# Mutational analysis of a minibinder against a Kribbella ArsR family regulator

The surface covered by the binder on its target, an ArsR family transcriptional regulator from Kribbella, was built from loops, strands and a helical stretch, and mixed aromatic side chains with charged ones. The binder was a helical minibinder of 74 residues. All structures, and every call on whether a mutation strengthened, weakened or preserved binding, were computed rather than measured.

Target sequence: MSKPAMIHVTYIETTPEKLWEALTSGAFTQLYWFGRRIESDWTVGSPVRFYDSADDSLTDSGEVLLYDEPKTLAYTFKNEFLEARADEAPGRVTFTIEPAGKNVVKLQVVHDEIAEDTVEGWRNGWAPILANLKTYLETNRTLEITFS

Starting binder sequence: NHVPPFLLYKSFMINNVISELKKHLARVQKALAESGVQAEEKKAEIADLKRKLKIAYKARARTRAKIQEAKAAQ

Co-folded model of the target and the binder:
Amino acid sequence: MSKPAMIHVTYIETTPEKLWEALTSGAFTQLYWFGRRIESDWTVGSPVRFYDSADDSLTDSGEVLLYDEPKTLAYTFKNEFLEARADEAPGRVTFTIEPAGKNVVKLQVVHDEIAEDTVEGWRNGWAPILANLKTYLETNRTLEITFS
Amino acid sequence: NHVPPFLLYKSFMINNVISELKKHLARVQKALAESGVQAEEKKAEIADLKRKLKIAYKARARTRAKIQEAKAAQ
């Protein structure tokens, strides 16, 4: 029996260092993460918090698990805006970055320690964020997504 | 003004939660119809899922209202 996880793999025309900055700097996350600004001291055990740039409300929270720049970033992750899921325990998000050619990186995102019945919802939530990240790093633009 | 990006994303995620809860509820309701021994646990799960759906529908209504207000603001 496999443990539930959302897994996303993509290739991005960028450097490991630029991708690391895009994942760890709120100045960048607010552009592709639908207005959410990440904040952390980036030491193991320190908080990770996301804020909506429009009103500074807390949208997501967690704790740094691993900060191995520019290879592996991991933190716990709980959304704070889905009232129907308010009692869910935080999951774990792991970003793995590998060089994959000249000016190309392979990005793997694993979101695990989540309930089986939430995996599809997390996949649907990650898909536009990660598409936006790739588009931003390759073009300096974000997608104009119409959600259905 | 444009609608804040997070408000649109939140509305999308609330719809995903509603879809997920409805699918989960349907599965448990089917299992209850087929189960004799575990009926009380399944009834409790159904009640909890219905409670979460009610919460999600209310959140969707509030979020949709905020989106309309943002659109009307220019």

Each candidate was made from and compared with the working design, the best design up to that point.

## 1. F6S+L8G+F12S

With F6S+L8G+F12S introduced, predicted affinity fell sharply. Binder Phe6 had rested against target Arg36, Asp52, Thr59 and Phe81, while binder Leu8 and Phe12 both met target Phe147. The candidate could not be placed reliably on the target. Stripping three hydrophobic side chains from the first helix probably removed too much packing surface, although their individual shares were unresolved.

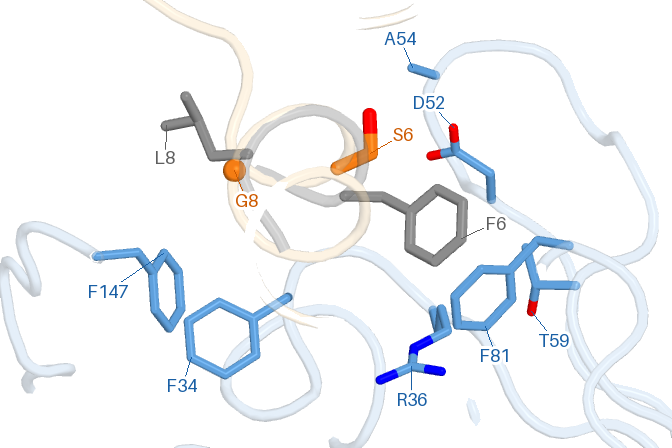
F6S and L8G laid onto the earlier pose near target Phe34, Phe81 and Phe147, with old side chains gray, new ones orange and target residues blue. Here and below, any dashes link polar atoms that lie close in one sampled model; only those that persist from model to model count as bonds in the text.

## 2. N16Q+V17Q

For N16Q+V17Q, the computed verdict was neutral. Binder Gln16 preserved the hydrogen bond to target Asn124, suggesting that either amide length served. Binder Gln17 stayed against target Leu82 but lost the valine's contact with target Arg85. Neither mutation was kept.

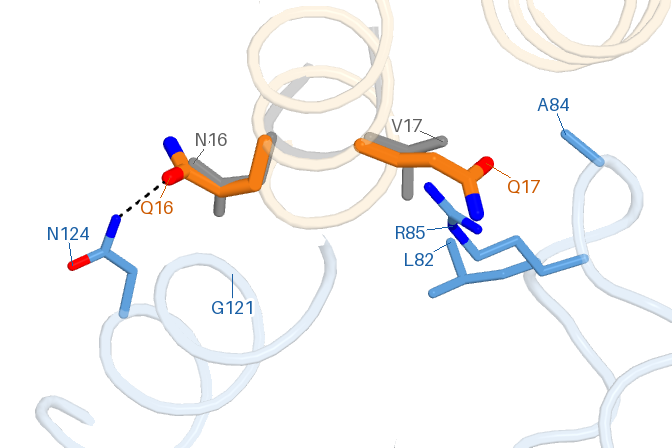
N16Q and V17Q with target Leu82, Arg85 and Asn124.

## 3. F6A+R62M

Relative to the working design, F6A+R62M was a predicted loss. Binder Ala6 retained the backbone hydrogen bond to target Phe34 but none of the ring's packing, and binder Met62 gave up the salt bridge to target Glu83. A new bridge from binder Arg27 to target Asp117 apparently did not compensate. Either mutation could have been responsible.

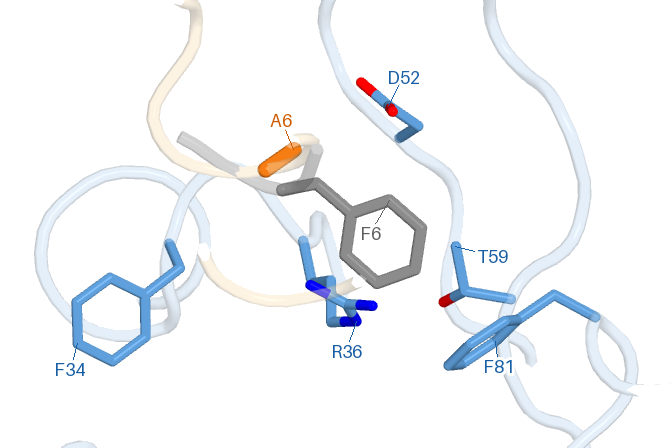
F6A with target Phe34, Arg36, Asp52, Thr59 and Phe81.

## 4. V17A+E20D+L21S

Taken as a set, V17A+E20D+L21S appeared binding-neutral in the model. Binder Ala17 only grazed target Arg85, and binder Ser21 made no lasting contact. Binder Asp20 kept the salt bridge to target Arg85, met target Asp117 and hydrogen-bonded to the backbone of target Gly121, but lay near the like-charged target Glu120. Gains and losses may have cancelled, and the starting design stayed.

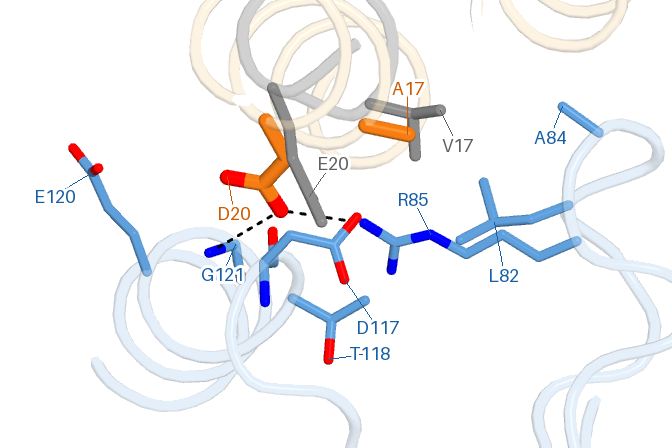
V17A and E20D with target Arg85, Asp117, Glu120 and Gly121.

## 5. S11L+V17D+E20D

Under S11L+V17D+E20D, predicted binding improved over the working design. Binder Asp17 kept the valine's packing and took over the salt bridge to target Arg85. The shortened acid at binder position 20 instead engaged target Asp117 and the Gly121 backbone, despite nearby Glu120. Binder Met13 shifted from target Leu82 to Trp122, and binder Leu21 met target Arg85, while binder Leu11 had no stable contact. No single mutation could be credited, and all three were carried forward.

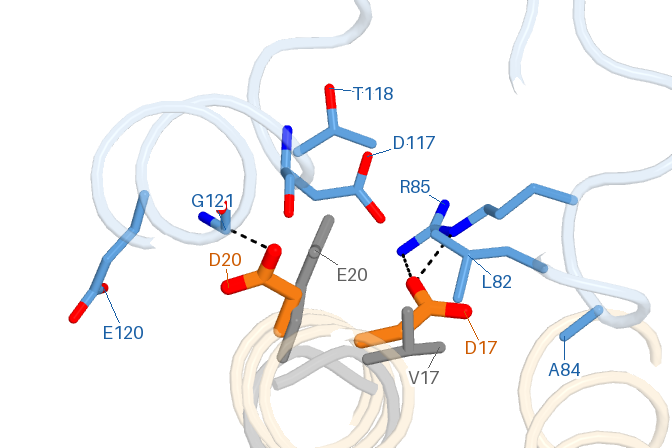
V17D and E20D with target Leu82, Arg85, Asp117 and Gly121.

## 6. Y9Q+I14V+D20L

In this binder, Y9Q+I14V+D20L reduced modelled binding. Binder Tyr9 had nestled among target Phe34, Arg36, Phe81, Ile129 and Phe147 and hydrogen-bonded to the Gly125 backbone. Glutamine bonded to target Arg36 but packed only against Phe34 and Phe147, probably a poor substitute for a ring in this largely hydrophobic site. Binder Leu20 also lost the bond to target Gly121, whereas binder position 14 remained marginal.

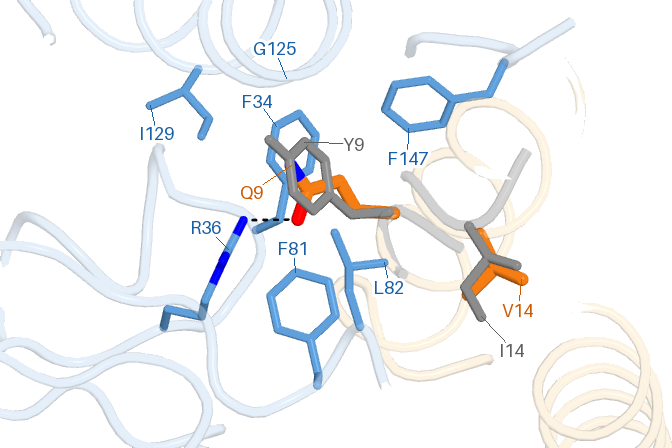
Y9Q and I14V with target Phe34, Arg36, Phe81, Gly125 and Phe147.

## 7. K10I+F12W+I55L

Once K10I+F12W+I55L was introduced, computed affinity dropped steeply. Binder Ile10 still met target Phe81, binder Trp12 additionally reached target Pro128, and binder Leu55 lost target Glu83. Elsewhere, target Phe34 lost both its contact with binder Pro5 and its backbone hydrogen bond with binder Phe6. The bulkier indole may have displaced the start of the helix, but it was not tested alone.

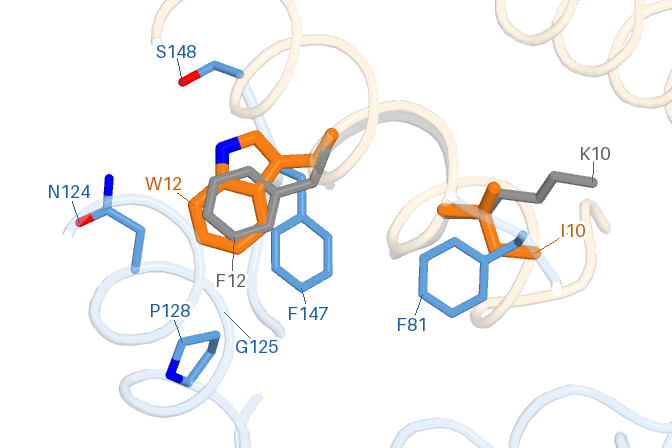
K10I and F12W with target Phe81, Asn124, Pro128 and Phe147.

## 8. D17V+A59S

The predicted verdict on D17V+A59S was neutral. Binder Val17 lay against target Leu82 and Arg85 without a salt bridge, and binder Ser59 only brushed target Glu83. The bridge therefore seemed dispensable, unless the serine offset its loss. The working design kept Asp17.

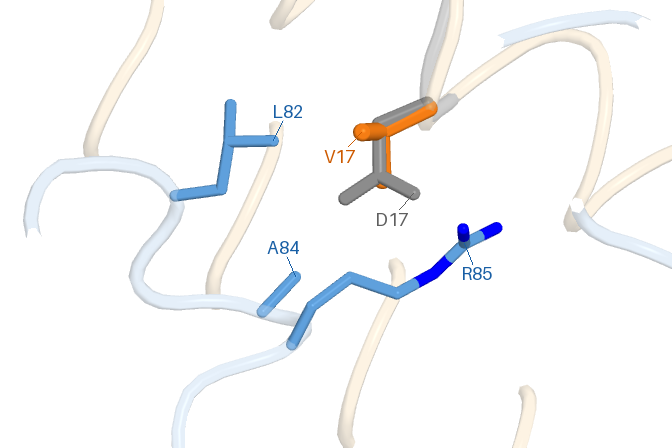
D17V with target Leu82, Ala84 and Arg85.

## 9. A59S

Against the working design, A59S alone was a computed wash. Binder Ser59 made somewhat fuller contact with target Glu83 than alanine had, without evident benefit, and was not kept. This made it unlikely that serine had masked a substantial cost of D17V in the preceding candidate.

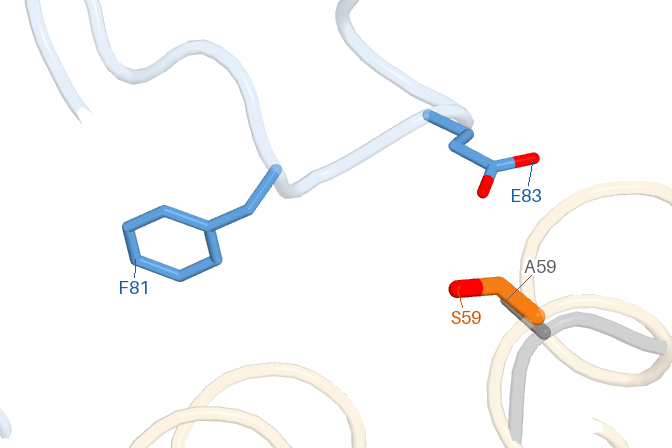
A59S with target Phe81 and Glu83.

## 10. H2N

Taken on its own, H2N appeared neutral for predicted binding. Neither histidine nor asparagine, in the binder's N-terminal loop, held a contact with the target, and the mutation was set aside.

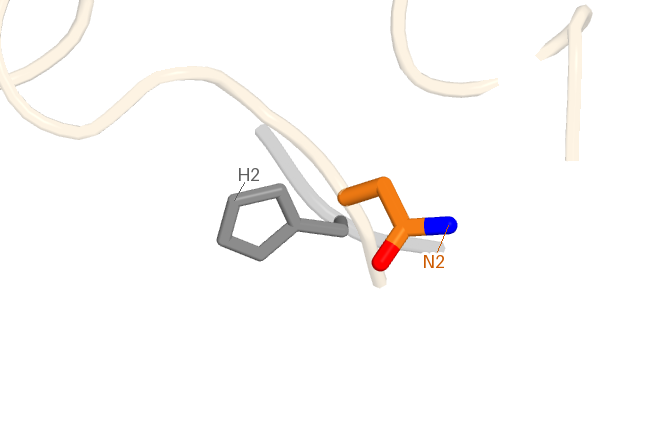
H2N, with no target residue near enough to be drawn.

## 11. L8P

With L8P, modelled binding held steady. Binder Leu8 only skimmed target Phe147 in the working design, and proline did the same. Proline usually disrupts helices, but may have been tolerated this close to the helix's beginning. It was not adopted.

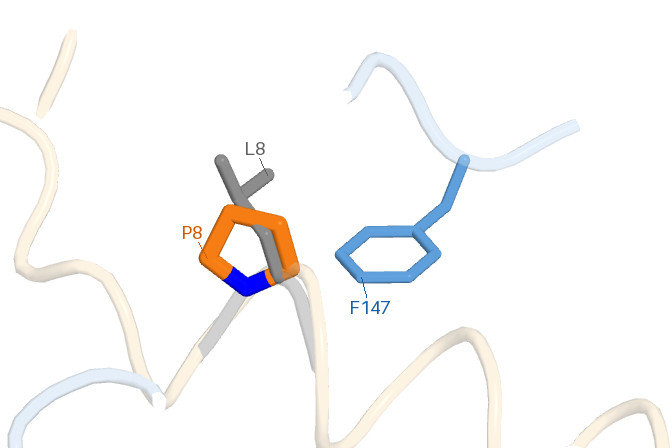
L8P with target Phe147.

## 12. I55T

In this binder, I55T did not alter predicted binding and was not retained. Thr55, on the second binder helix, touched target Glu83 and Ala84 as isoleucine had. Both side chains are branched at the beta carbon, so shape may have mattered more here than hydrophobicity.

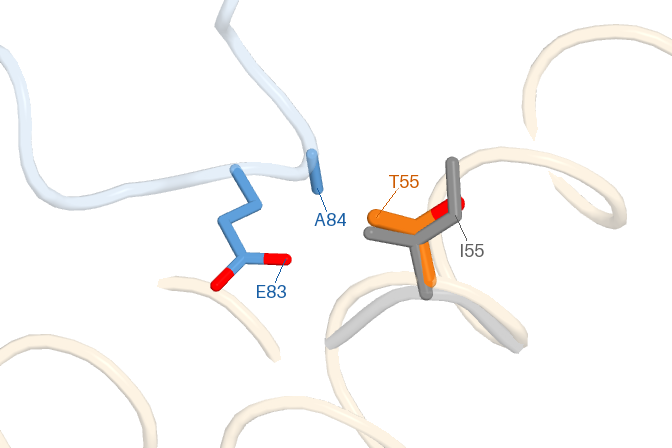
I55T with target Glu83 and Ala84.

## 13. L8Y+D17I+K52R

With L8Y+D17I+K52R in place, expected affinity fell. Binder Tyr8 leaned on target Phe147, and binder Arg52 bonded to target Glu88 and the Ala84 backbone. Binder Ile17, however, could not form the salt bridge to target Arg85, and binder Met13, Asp20 and Leu21 lost their packing against target Trp122, Asp117 and Arg85, respectively. Several of these losses had been tolerated in candidate 8, so the cause remained uncertain.

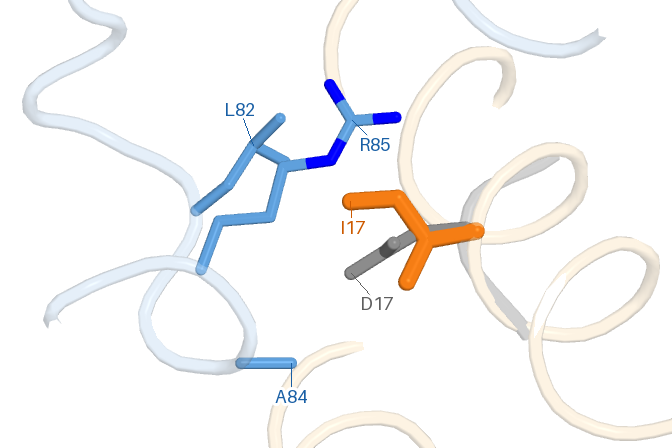
D17I with target Leu82, Ala84 and Arg85.

## 14. E40D

For E40D, the computed verdict was stabilizing for binding, and it entered the working design. The mutation shortened an acidic side chain on the second binder helix. Neither version made a lasting contact with the target, so the contacts did not explain the gain.

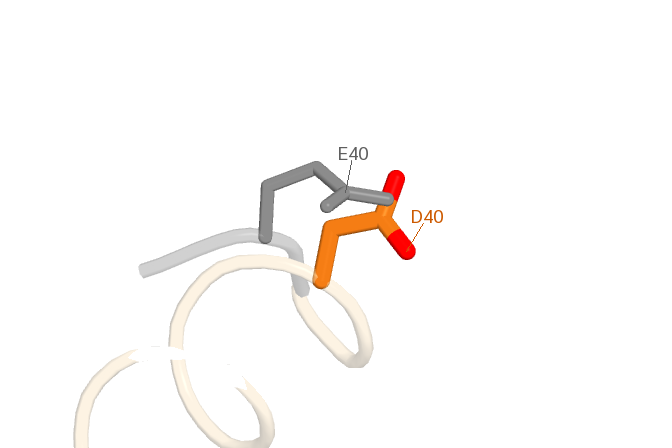
E40D, with no target residue within drawing range.

## 15. I14R

Compared with the new working design, I14R was a predicted loss. Binder Ile14 had only grazed target Leu82, whereas arginine hydrogen-bonded to the backbone of target Phe81. Binder Asp17, one helical turn away, lost its packing against target Arg85. That disturbance, or the cost of partly burying a charge, may have outweighed the new bond.

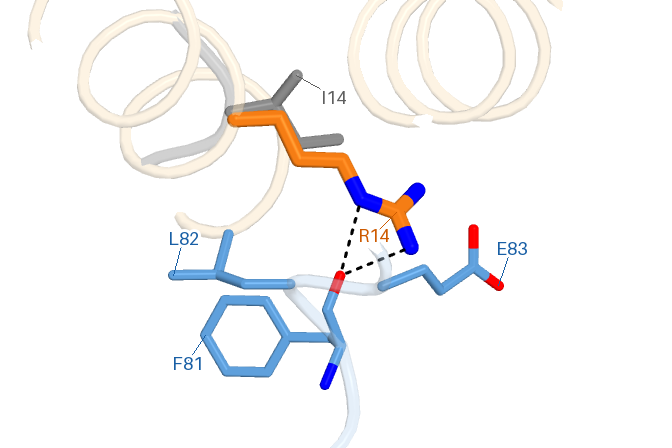
I14R with target Phe81, Leu82 and Glu83.

## 16. Q38G

On its own, Q38G appeared to favor binding in the model and was carried forward. The position lay in the loop between the binder's helices, with no stable target contact before or after. Binder Met13 traded target Trp122 for Leu82, and binder Asp17 and Asp20 lost some packing, none of which explained a gain. Glycine, which allows unusual backbone angles, may have eased the turn.

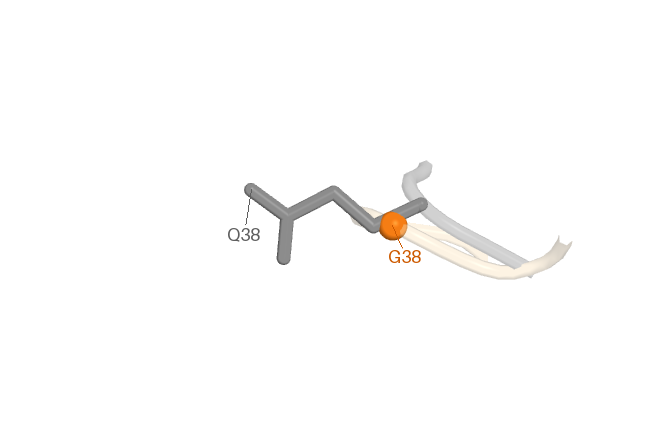
Q38G, with no target residue close enough to show.

## 17. H2N+K22S

With H2N+K22S, predicted binding improved over the working design, and both mutations were kept. Neither position engaged the target steadily, although binder Met13 returned from target Leu82 to Trp122 and binder Asp20 regained target Asp117. The earlier neutrality of H2N pointed to an indirect effect of K22S or of the pair, but the background had since changed.

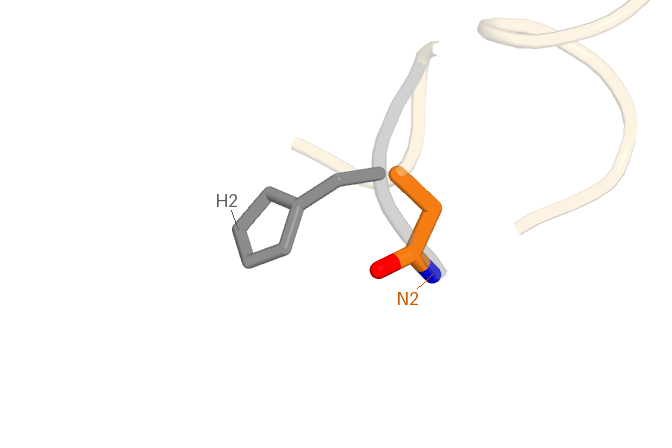
H2N, without any target residue in drawing range.

## 18. A31E+K43R+K52R

In this binder, A31E+K43R+K52R left computed binding about the same and was not adopted. Binder Glu31 and Arg43 made no lasting target contact. Binder Lys52 had sat near the like-charged target Arg85, whereas arginine formed a salt bridge with target Asp87 and a hydrogen bond to the Ala84 backbone. Competition from water may have left these polar contacts with little net value.

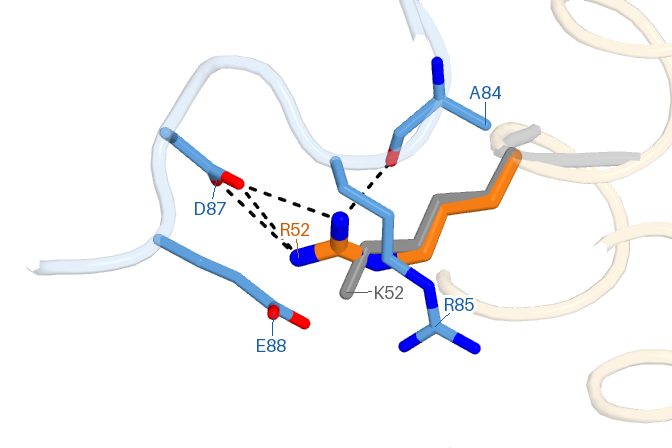
K52R with target Ala84, Arg85, Asp87 and Glu88.

## 19. F6Y+M13L

With F6Y+M13L introduced, predicted affinity declined. Binder Tyr6 reproduced the phenylalanine's contacts. Binder Leu13 kept target Phe81 but lost Trp122 and Gly125, and binder Asn16 parted from target Asn124. Branched leucine plausibly fitted less well than flexible methionine, although a cost from the tyrosine hydroxyl was not excluded.

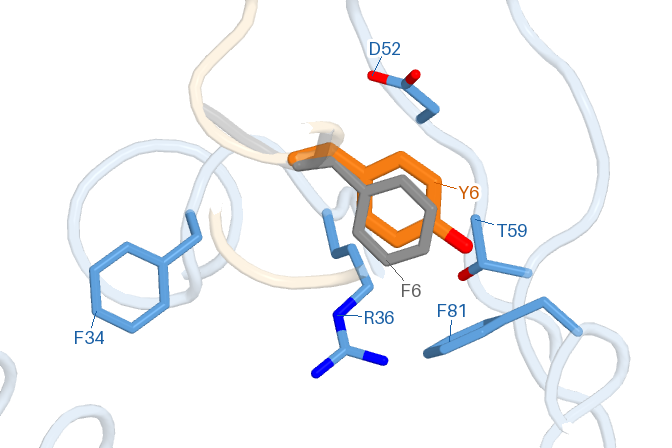
F6Y with target Phe34, Arg36, Asp52, Thr59 and Phe81.

## The resulting design and the target's preferences

Candidate 17 was the best design overall, carrying H2N+S11L+V17D+E20D+K22S+Q38G+E40D. Its predicted binding was far better than that of the starting design, and its interface was modelled with confidence.

Final binder sequence: NNVPPFLLYKLFMINNDISDLSKHLARVQKALAESGVGADEKKAEIADLKRKLKIAYKARARTRAKIQEAKAAQ

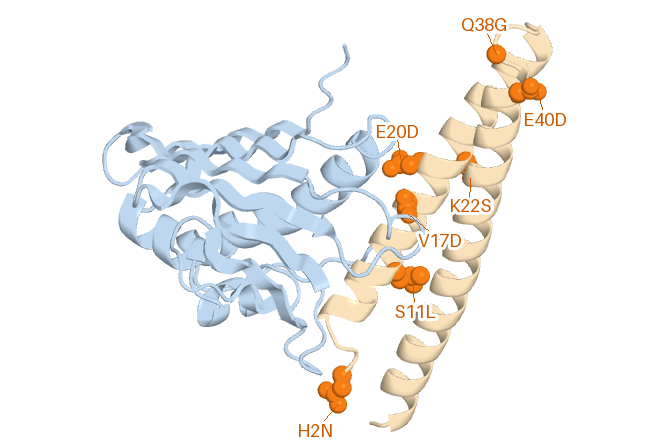
The final complex, with the target pale blue, the binder pale orange and side chains differing from the start as orange spheres.

The predictions favored a largely aromatic face on the binder's first helix: Phe6 against target Arg36, Asp52, Thr59 and Phe81, Tyr9 among the target's phenylalanines and bonded to its Gly125 backbone, and Phe12 against target Asn124 and Phe147. Further along, flexible binder Met13 reached target Trp122, and an amide at binder position 16 paired with target Asn124. These preferences were inferred from combined mutations.

At the polar end, the favored design placed binder Asp20 by target Asp117 and Gly121, binder Arg62 by target Glu83, and binder Asp17 by target Arg85, although valine served about as well at position 17. Binder position 55 accepted isoleucine or threonine. Further predicted gains came from outside the interface, including binder Gly38 and Asp40.

The predictions argued against combinations that shrank the binder's aromatic side chains, enlarged its Phe12 or replaced its Met13 with leucine, and against arginine at binder position 14. They also gave no reason to pursue extra salt bridges or hydrogen bonds at the expense of existing packing.